The target was a DUF2383 domain-containing protein from Paracoccaceae.

Target sequence: MVGIRSYGAPEPAALDALETLHLRSLDVLAGFETMVERAEPAFRPTAARFRDLHRVQSEELAEMIARFGREPESKGSLMSTVNRAVVSLRSLVNGVDGNIIDQIQDGEQHVVTAFDDALGEGQPIDVTARLRSMRRELCLLLFETQAAAATGR

Starting binder sequence: DDEARRRRALELAAAILVLFLRAFEPARERRRRRRRRNRRSDDDDDAYIRSQFRQFMQLVRQLMQ

Co-folded model of the target and the binder:
Amino acid sequence: MVGIRSYGAPEPAALDALETLHLRSLDVLAGFETMVERAEPAFRPTAARFRDLHRVQSEELAEMIARFGREPESKGSLMSTVNRAVVSLRSLVNGVDGNIIDQIQDGEQHVVTAFDDALGEGQPIDVTARLRSMRRELCLLLFETQAAAATGR
Amino acid sequence: DDEARRRRALELAAAILVLFLRAFEPARERRRRRRRRNRRSDDDDDAYIRSQFRQFMQLVRQLMQ
């Protein structure tokens, strides 16, 4: 069965969507790396879970991009620098702990949107399967984090 | 002590504002140069930066209280 399955290179628009998704992943990773170092101790284990997830996912996305002949970004966009600085500012402002989970949810929604955009452009079958799995892992972590905040506050 | 921390926070907030202005400039320049291959991707970049800016301004408001 050959006709409807594709293992070939994705179209340029589909590769663009993968690059955007990768960039979003790198940008949120920068924030979580800083949060592991600077957030209040109670939030650091949660930040570490997001850091680990995005570190693994961004590496895999970089491999996909390289596989298809493009140069993967290694540092993220200017928003990586912004995100690190905002987390540092947050560490200086009192009373922000109840706010942080909402801001994680809001920021990660842009990553989830980038997953949906990449899937919507059409990807090779193996890439599609991996993107769906990555999206599921992120959404599960977001759900668990929100549930924990609702009960552990 | 609290005054020194507040002054450092205000200085950092000012630096972050400059970074946001720079982040908005590349998005506008990319549109002007027509480098975007996908209209949805352009709109998503703008929405992402604006969303992060809103969160930053909420933090600044807390700092100013």

All structures and effects on binding described here came from computational prediction, and none was measured at the bench.

The first trial made three replacements in the binder's second helix, p.Tyr48Phe, p.Ser51Thr and p.Gln55Phe, and binding was predicted to strengthen. Without its hydroxyl, residue 48 lost a hydrogen bond to target Asn83, but the ring kept Arg24, Met79 and His110 and added Asp27 and Val28. Thr51 preserved the hydrogen bond to target His110, Phe55 stayed against Gln103, and both reached Asp106. Broader nonpolar packing probably helped, though no single replacement could be credited. This design became the template, the best so far and the base for further replacements.

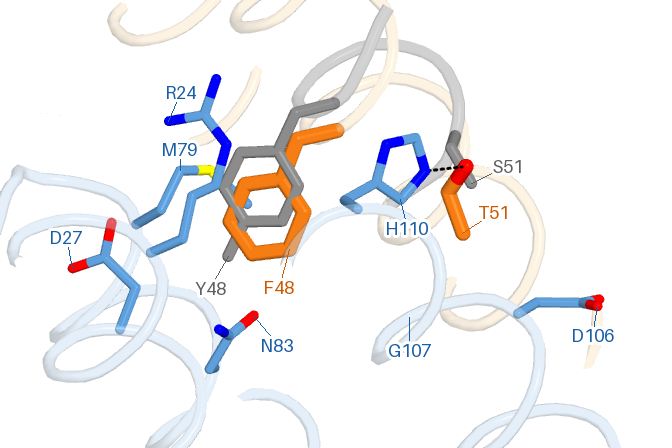
Binder p.Tyr48Phe and p.Ser51Thr, with old side chains gray, new ones orange and target residues, including Arg24, Met79 and His110, blue. In every panel, a dashed line is a polar contact in that particular model; some don't hold up in repeat predictions, and the text doesn't count them.

With p.Phe20Trp and p.Ala23Leu in the first helix and p.Phe48Trp in the second, the predicted interface was far worse than the template's. The binder could no longer be placed with confidence. Its Phe20 had rested on target Val82 and Val86, Ala23 on Leu78, and Phe48 among Arg24, Met79 and His110. Enlarging all three may have overfilled the interface.

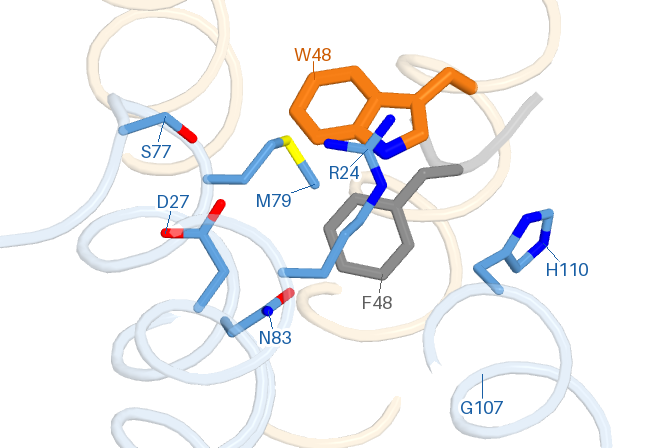
Binder p.Phe48Trp, laid onto the earlier pose beside target Arg24, Met79 and His110.

Applying p.Arg8Met, p.Ala9Ile and p.Phe48Tyr sent predicted binding sharply down, leaving no reliable pose. Early in the first helix, binder Ala9 had sat against target Leu92, which Arg8 only grazed. Since the starting design had accommodated Tyr48, suspicion fell on the other two replacements, perhaps especially on a branched isoleucine where a methyl group had fitted.

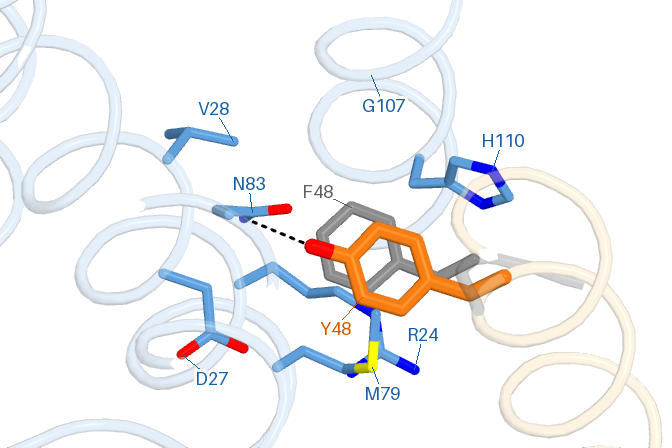
Binder p.Phe48Tyr among target Arg24, Met79, Asn83 and His110.

The expected effect of p.Ala13Leu, p.Phe20Ile and p.Leu59Tyr on affinity was severely detrimental, and no convincing complex emerged. Binder Ala13 and Leu59 had converged on target Leu89 from different helices, with Leu59 also meeting Arg90. Extra bulk on both sides could have crowded Leu89, while isoleucine at binder position 20 removed the ring that had covered target Val82 and Val86.

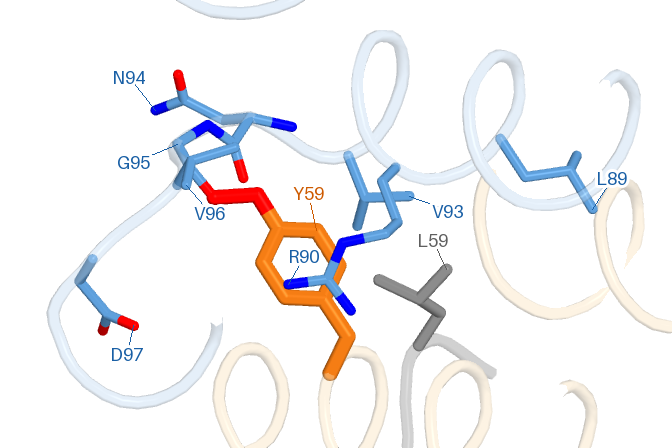
Binder p.Leu59Tyr near target Leu89, Arg90 and Val93.

Next came p.Leu12Gln, p.Ser41Asp and p.Asp45Tyr, predicted to bind much more loosely than the template, with no trustworthy placement. Binder Leu12 had lain against target Ser88 and Leu89, Asp45 had formed a salt bridge with Arg24, and Ser41 had merely brushed Thr20 and Arg24. Making a hydrophobic contact polar while removing the bridging carboxylate plausibly weakened both helices' hold.

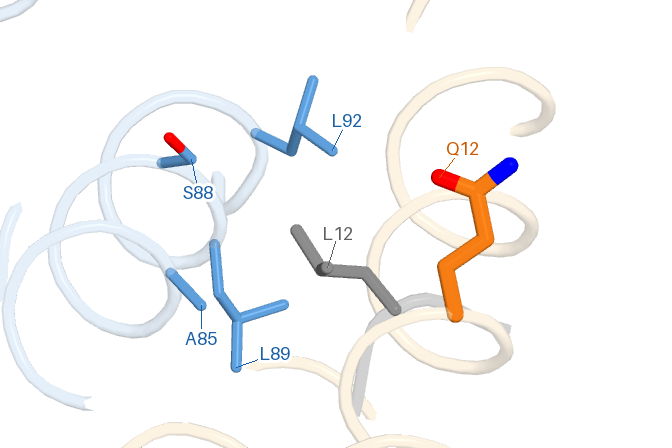
Binder p.Leu12Gln, superposed on the earlier pose beside target Ser88, Leu89 and Leu92.

For p.Val18Lys, p.Pro26Gln and p.Leu59Ile, the computed verdict was a gain. Binder Ile59 retained target Leu89 and Arg90 and added Val93, while Gln26 reached Leu78, which the proline had not. Residue 18 made no lasting contact in either form. Elsewhere, binder Phe55 traded target Asp106 for the hydrophobic Val86 and Ile100, and binder Leu19 lost Val82. Better nonpolar packing and the removal of a proline from the first helix could both have contributed. All three replacements entered the template.

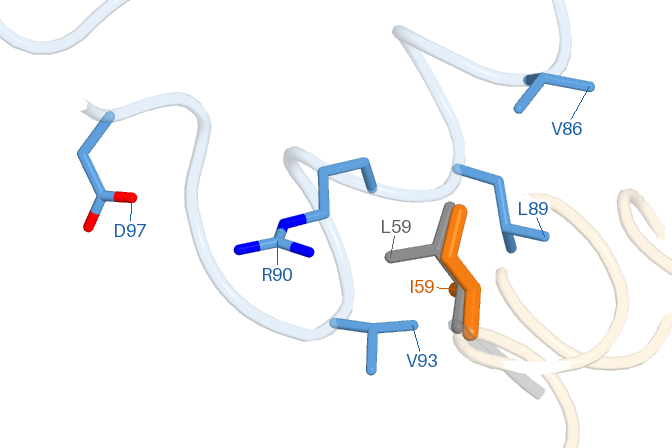
Binder p.Leu59Ile with target Leu89, Arg90 and Val93.

When p.Ala9Phe, p.Ala13Ile and p.Arg37Ser were applied, binding was predicted to weaken. Binder Phe9 found only the alanine's old partner, target Leu92, and Ile13 scarcely reached Leu89 despite its size. Loop residue 37 stayed out of the interface. Binder Arg5, Leu12 and Ala23 lost target Leu92, Ser88 and Leu78 respectively, suggesting that the larger side chains had nudged the first helix out of its seat.

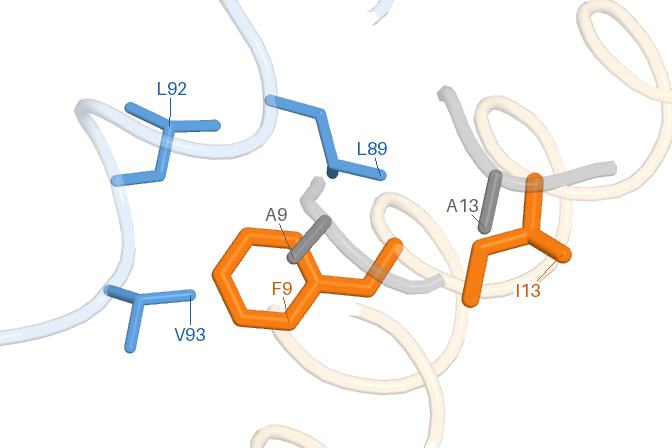
Binder p.Ala9Phe and p.Ala13Ile near target Leu89, Leu92 and Val93.

The modelled interface with p.Arg30Ala, p.Asp44Gly and p.Phe48Tyr was about as good as that of the template, which was retained. Binder Tyr48 regained the hydrogen bond to target Asn83 but lost Asp27. Gly44 kept a backbone hydrogen bond to target Arg24 while shedding a negative charge near Asp117, and Ala30 gave up only glancing contacts. However, binder Phe55 slipped from target Val86 and Ile100 back to Asp106, and binder Gln62 lost its hydrogen bond to Asn94. Gains and losses may have cancelled.

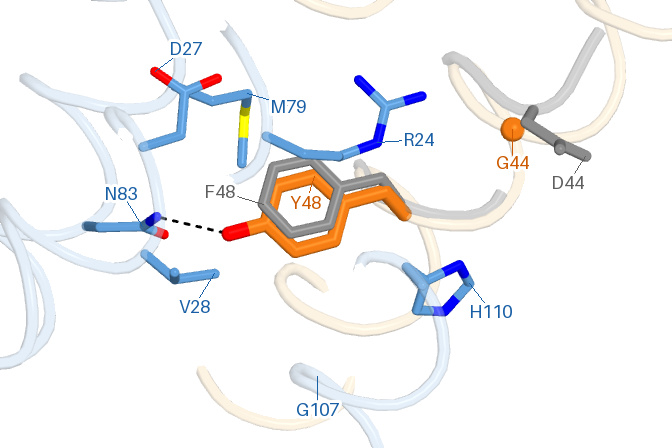
Binder p.Phe48Tyr and p.Asp44Gly with target Arg24, Asn83 and His110.

With p.Ala13Tyr, p.Arg34Asn and p.Phe56Met, predicted binding fell steeply and the binder's position became uncertain. Its Ala13 and Phe56 had shared target Leu89, with Phe56 also covering Val86, whereas loop residue Arg34 only skimmed Asp16 and Thr20. Adding a ring at a small site and removing one nearby probably spoiled the fit around Leu89.

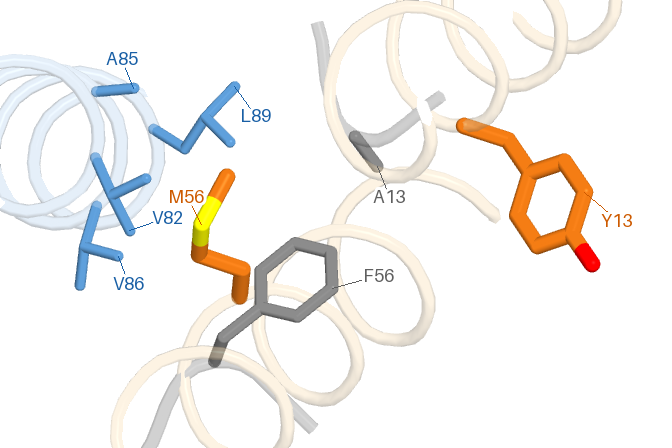
Binder p.Phe56Met and p.Ala13Tyr beside target Val86 and Leu89.

The predicted effect on affinity of p.Leu12Met, p.Gln26Met and p.Ile59Met was detrimental. Binder Met12 added target Leu92 and Met26 kept Leu78, but Met59 lost Val93. Binder Ala13 also left target Leu89, and Phe55 again exchanged Val86 and Ile100 for Asp106. A new salt bridge from binder Arg34 to target Glu19 apparently did not compensate. Flexible methionines may have supported this packing less well than branched side chains.

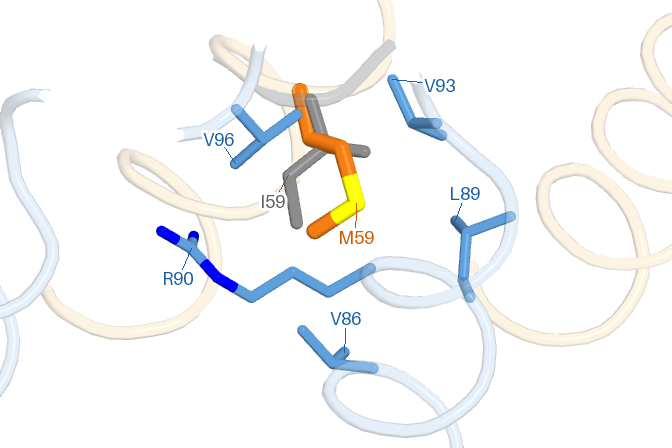
Binder p.Ile59Met near target Leu89, Arg90 and Val93.

The combination of p.Arg34His, p.Asp44Glu and p.Phe56Asn was predicted to be far looser than the template and gave no dependable pose. Binder residue 34 had been peripheral, and residue 44 kept its charge, having bonded to target Arg24 through the backbone. The likeliest cause was therefore the small, polar asparagine replacing a ring that had covered target Val86 and Leu89.

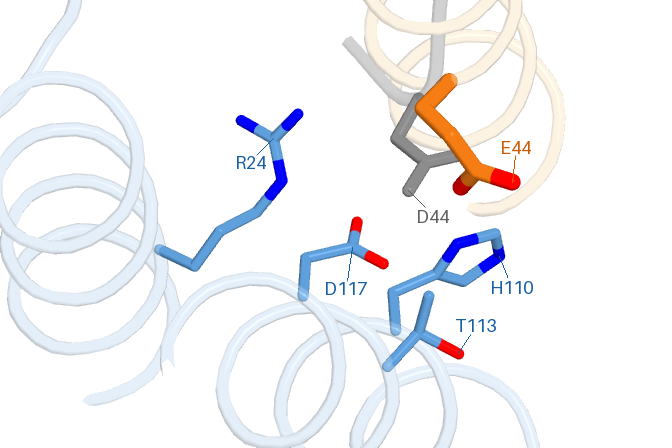
Binder p.Asp44Glu with target Arg24, Thr113 and Asp117.

On p.Ala23Leu, p.Arg30Leu and p.Arg34Met, the computed verdict was neutral, so the template stood. Binder Leu23 extended the alanine's contact with target Leu78 to Met79 and Val82, while neither Leu30 nor Met34 found a steady partner. Hydrogen bonds from binder Asp44 to target Arg24 and from binder Gln62 to target Asn94 disappeared, perhaps offsetting that packing. Leucine evidently could fit at position 23, which pointed to the tryptophans as the trouble in the second trial.

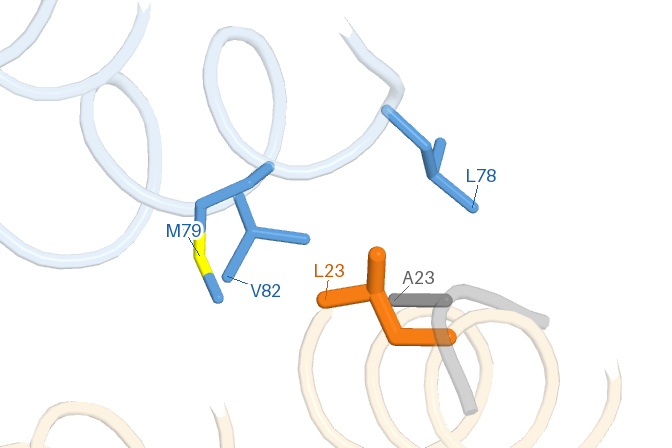
Binder p.Ala23Leu beside target Leu78, Met79 and Val82.

When p.Leu12Glu, p.Phe20Asp and p.Arg30Pro went into the first helix, binding was expected to weaken drastically, and no credible arrangement remained. Carboxylates now stood where binder Leu12 had met target Ser88 and Leu89 and where Phe20 had met Val82 and Val86. Burying charge against such a nonpolar surface is costly, and the proline may also have disturbed the helix.

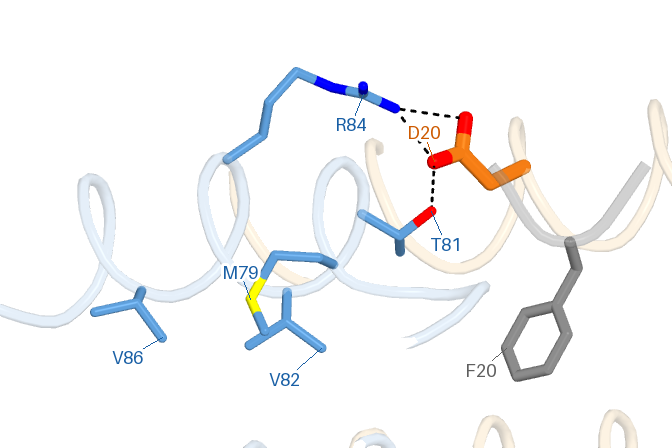
Binder p.Phe20Asp near target Met79, Val82 and Val86.

With p.Ala27Gln, p.Ser41Gln and p.Gln62Asp, the predicted interface was better than the template's. Early in the second helix, binder Gln41 formed a hydrogen bond to target Thr20, where the shorter serine had no longer held a contact. At the far end, Asp62 kept the hydrogen bond to target Asn94 and also settled against that residue. Position 27 remained unengaged. Binder Leu19 gained target Thr81, and Asp44 lost its backbone bond to Arg24. Polar side chains of better-matched length may explain the improvement, and all three replacements were carried forward.

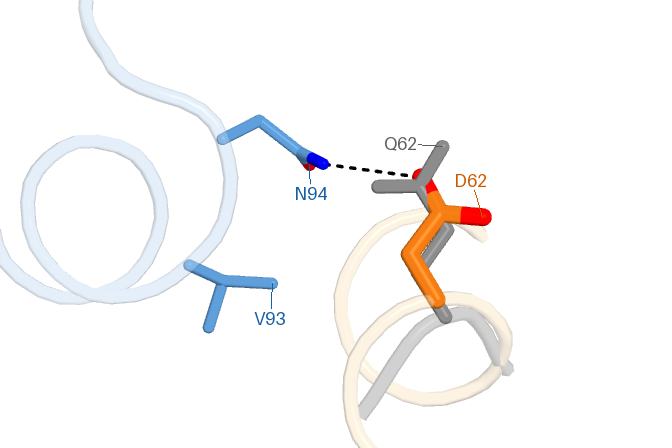
Binder p.Gln62Asp with target Val93 and Asn94.

Introducing p.Phe48Thr, p.Phe55Tyr and p.Phe56Met drove predicted binding far down and left the pose unresolved. These three rings of the binder's second helix had spanned the target from Arg24 and Met79 to Val86, Leu89 and Ile100. Threonine was probably too small to replace Phe48, although a hydroxyl on residue 55 or the missing ring at 56 could also have mattered.

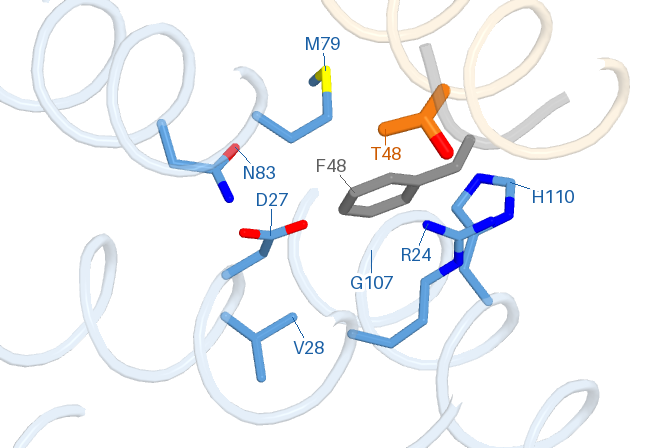
Binder p.Phe48Thr among target Arg24, Val28, Met79 and His110.

The expected effect of p.Arg5Phe, p.Ile16Leu and p.Ile49His on affinity was strongly detrimental. Binder Phe5 and His49 kept their predecessors' partners, target Leu92 and Met79. Leu16 held target Ala85 and Val86 but exchanged Leu89 for Val82. Binder Ala9 and Leu12 lost their packing, while Ala23 and Gln26 gained contacts around target Leu78. The first helix seemed to have tilted away from target Leu89 and Leu92, possibly because leucine branches differently from isoleucine.

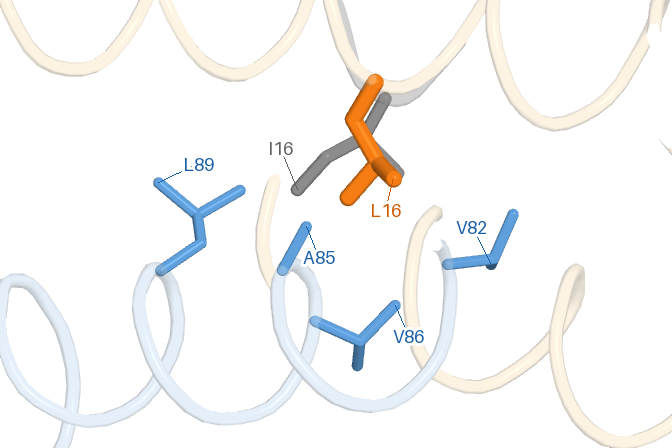
Binder p.Ile16Leu with target Val82, Ala85, Val86 and Leu89.

A trial of p.Ala13Ser, p.Ile16Tyr and p.Thr51Lys gave much looser predicted binding than the template, with no well-defined complex. Tyrosine was plausibly too large for binder Ile16's place against target Ala85, Val86 and Leu89. Serine also brought polarity beside Leu89, and lysine replaced the threonine that had hydrogen-bonded to target His110, so the blame could not be apportioned.

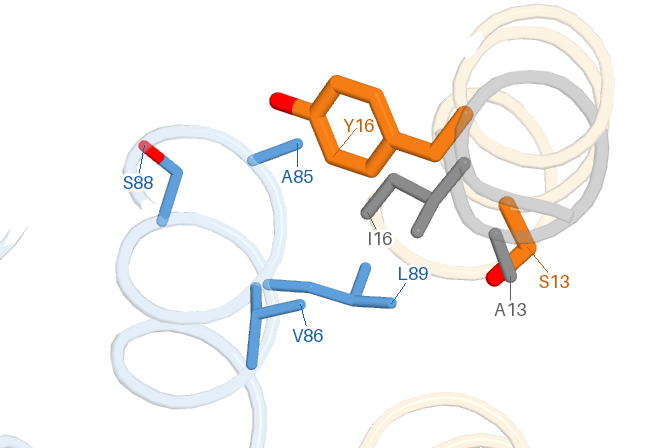
Binder p.Ile16Tyr and p.Ala13Ser near target Ala85, Val86 and Leu89.

The best design was thus that of the fourteenth trial, predicted to bind far better than the starting binder, with a confidently modelled interface. It carried p.Val18Lys, p.Pro26Gln, p.Ala27Gln, p.Ser41Gln, p.Tyr48Phe, p.Ser51Thr, p.Gln55Phe, p.Leu59Ile and p.Gln62Asp.

Final binder sequence: DDEARRRRALELAAAILKLFLRAFEQQRERRRRRRRRNRRQDDDDDAFIRTQFRFFMQIVRDLMQ

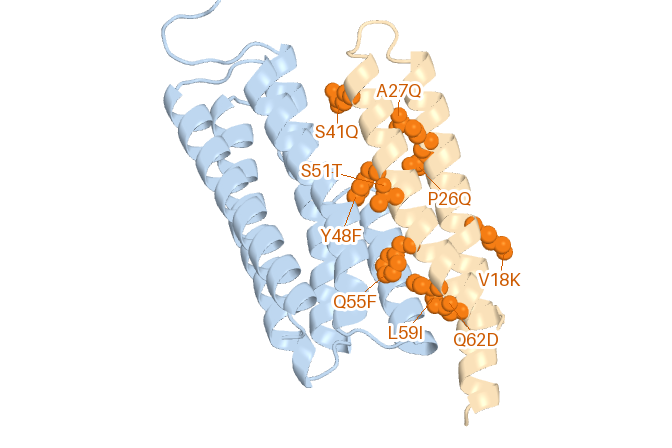
The final complex, with the target pale blue, the binder pale orange and side chains that differ from the start as orange spheres.

Overall, the predictions favored two binder helices presenting nonpolar faces to the target's hydrophobic stretch from Leu78 to Val93, although the grouped replacements left each position's preference an inference. On the first helix, that meant small alanines at 9 and 13, branched aliphatic side chains at Leu12 and Ile16, and a ring at Phe20, with room for alanine or leucine at 23. On the second, it meant phenylalanines at 48, 55 and 56, with tyrosine tolerated at 48, and isoleucine at 59.

Around this core, the predictions favored polar residues with a partner in reach: binder Gln41, Asp45, Thr51, Gln52 and Asp62, paired respectively with target Thr20, Arg24, His110, Asn83 and Asn94. They disfavored designs that added bulk at binder positions 9 and 13, reshaped residue 16, removed the rings at 20, 48 or 56, or put polar or charged groups in place of the central hydrophobic contacts.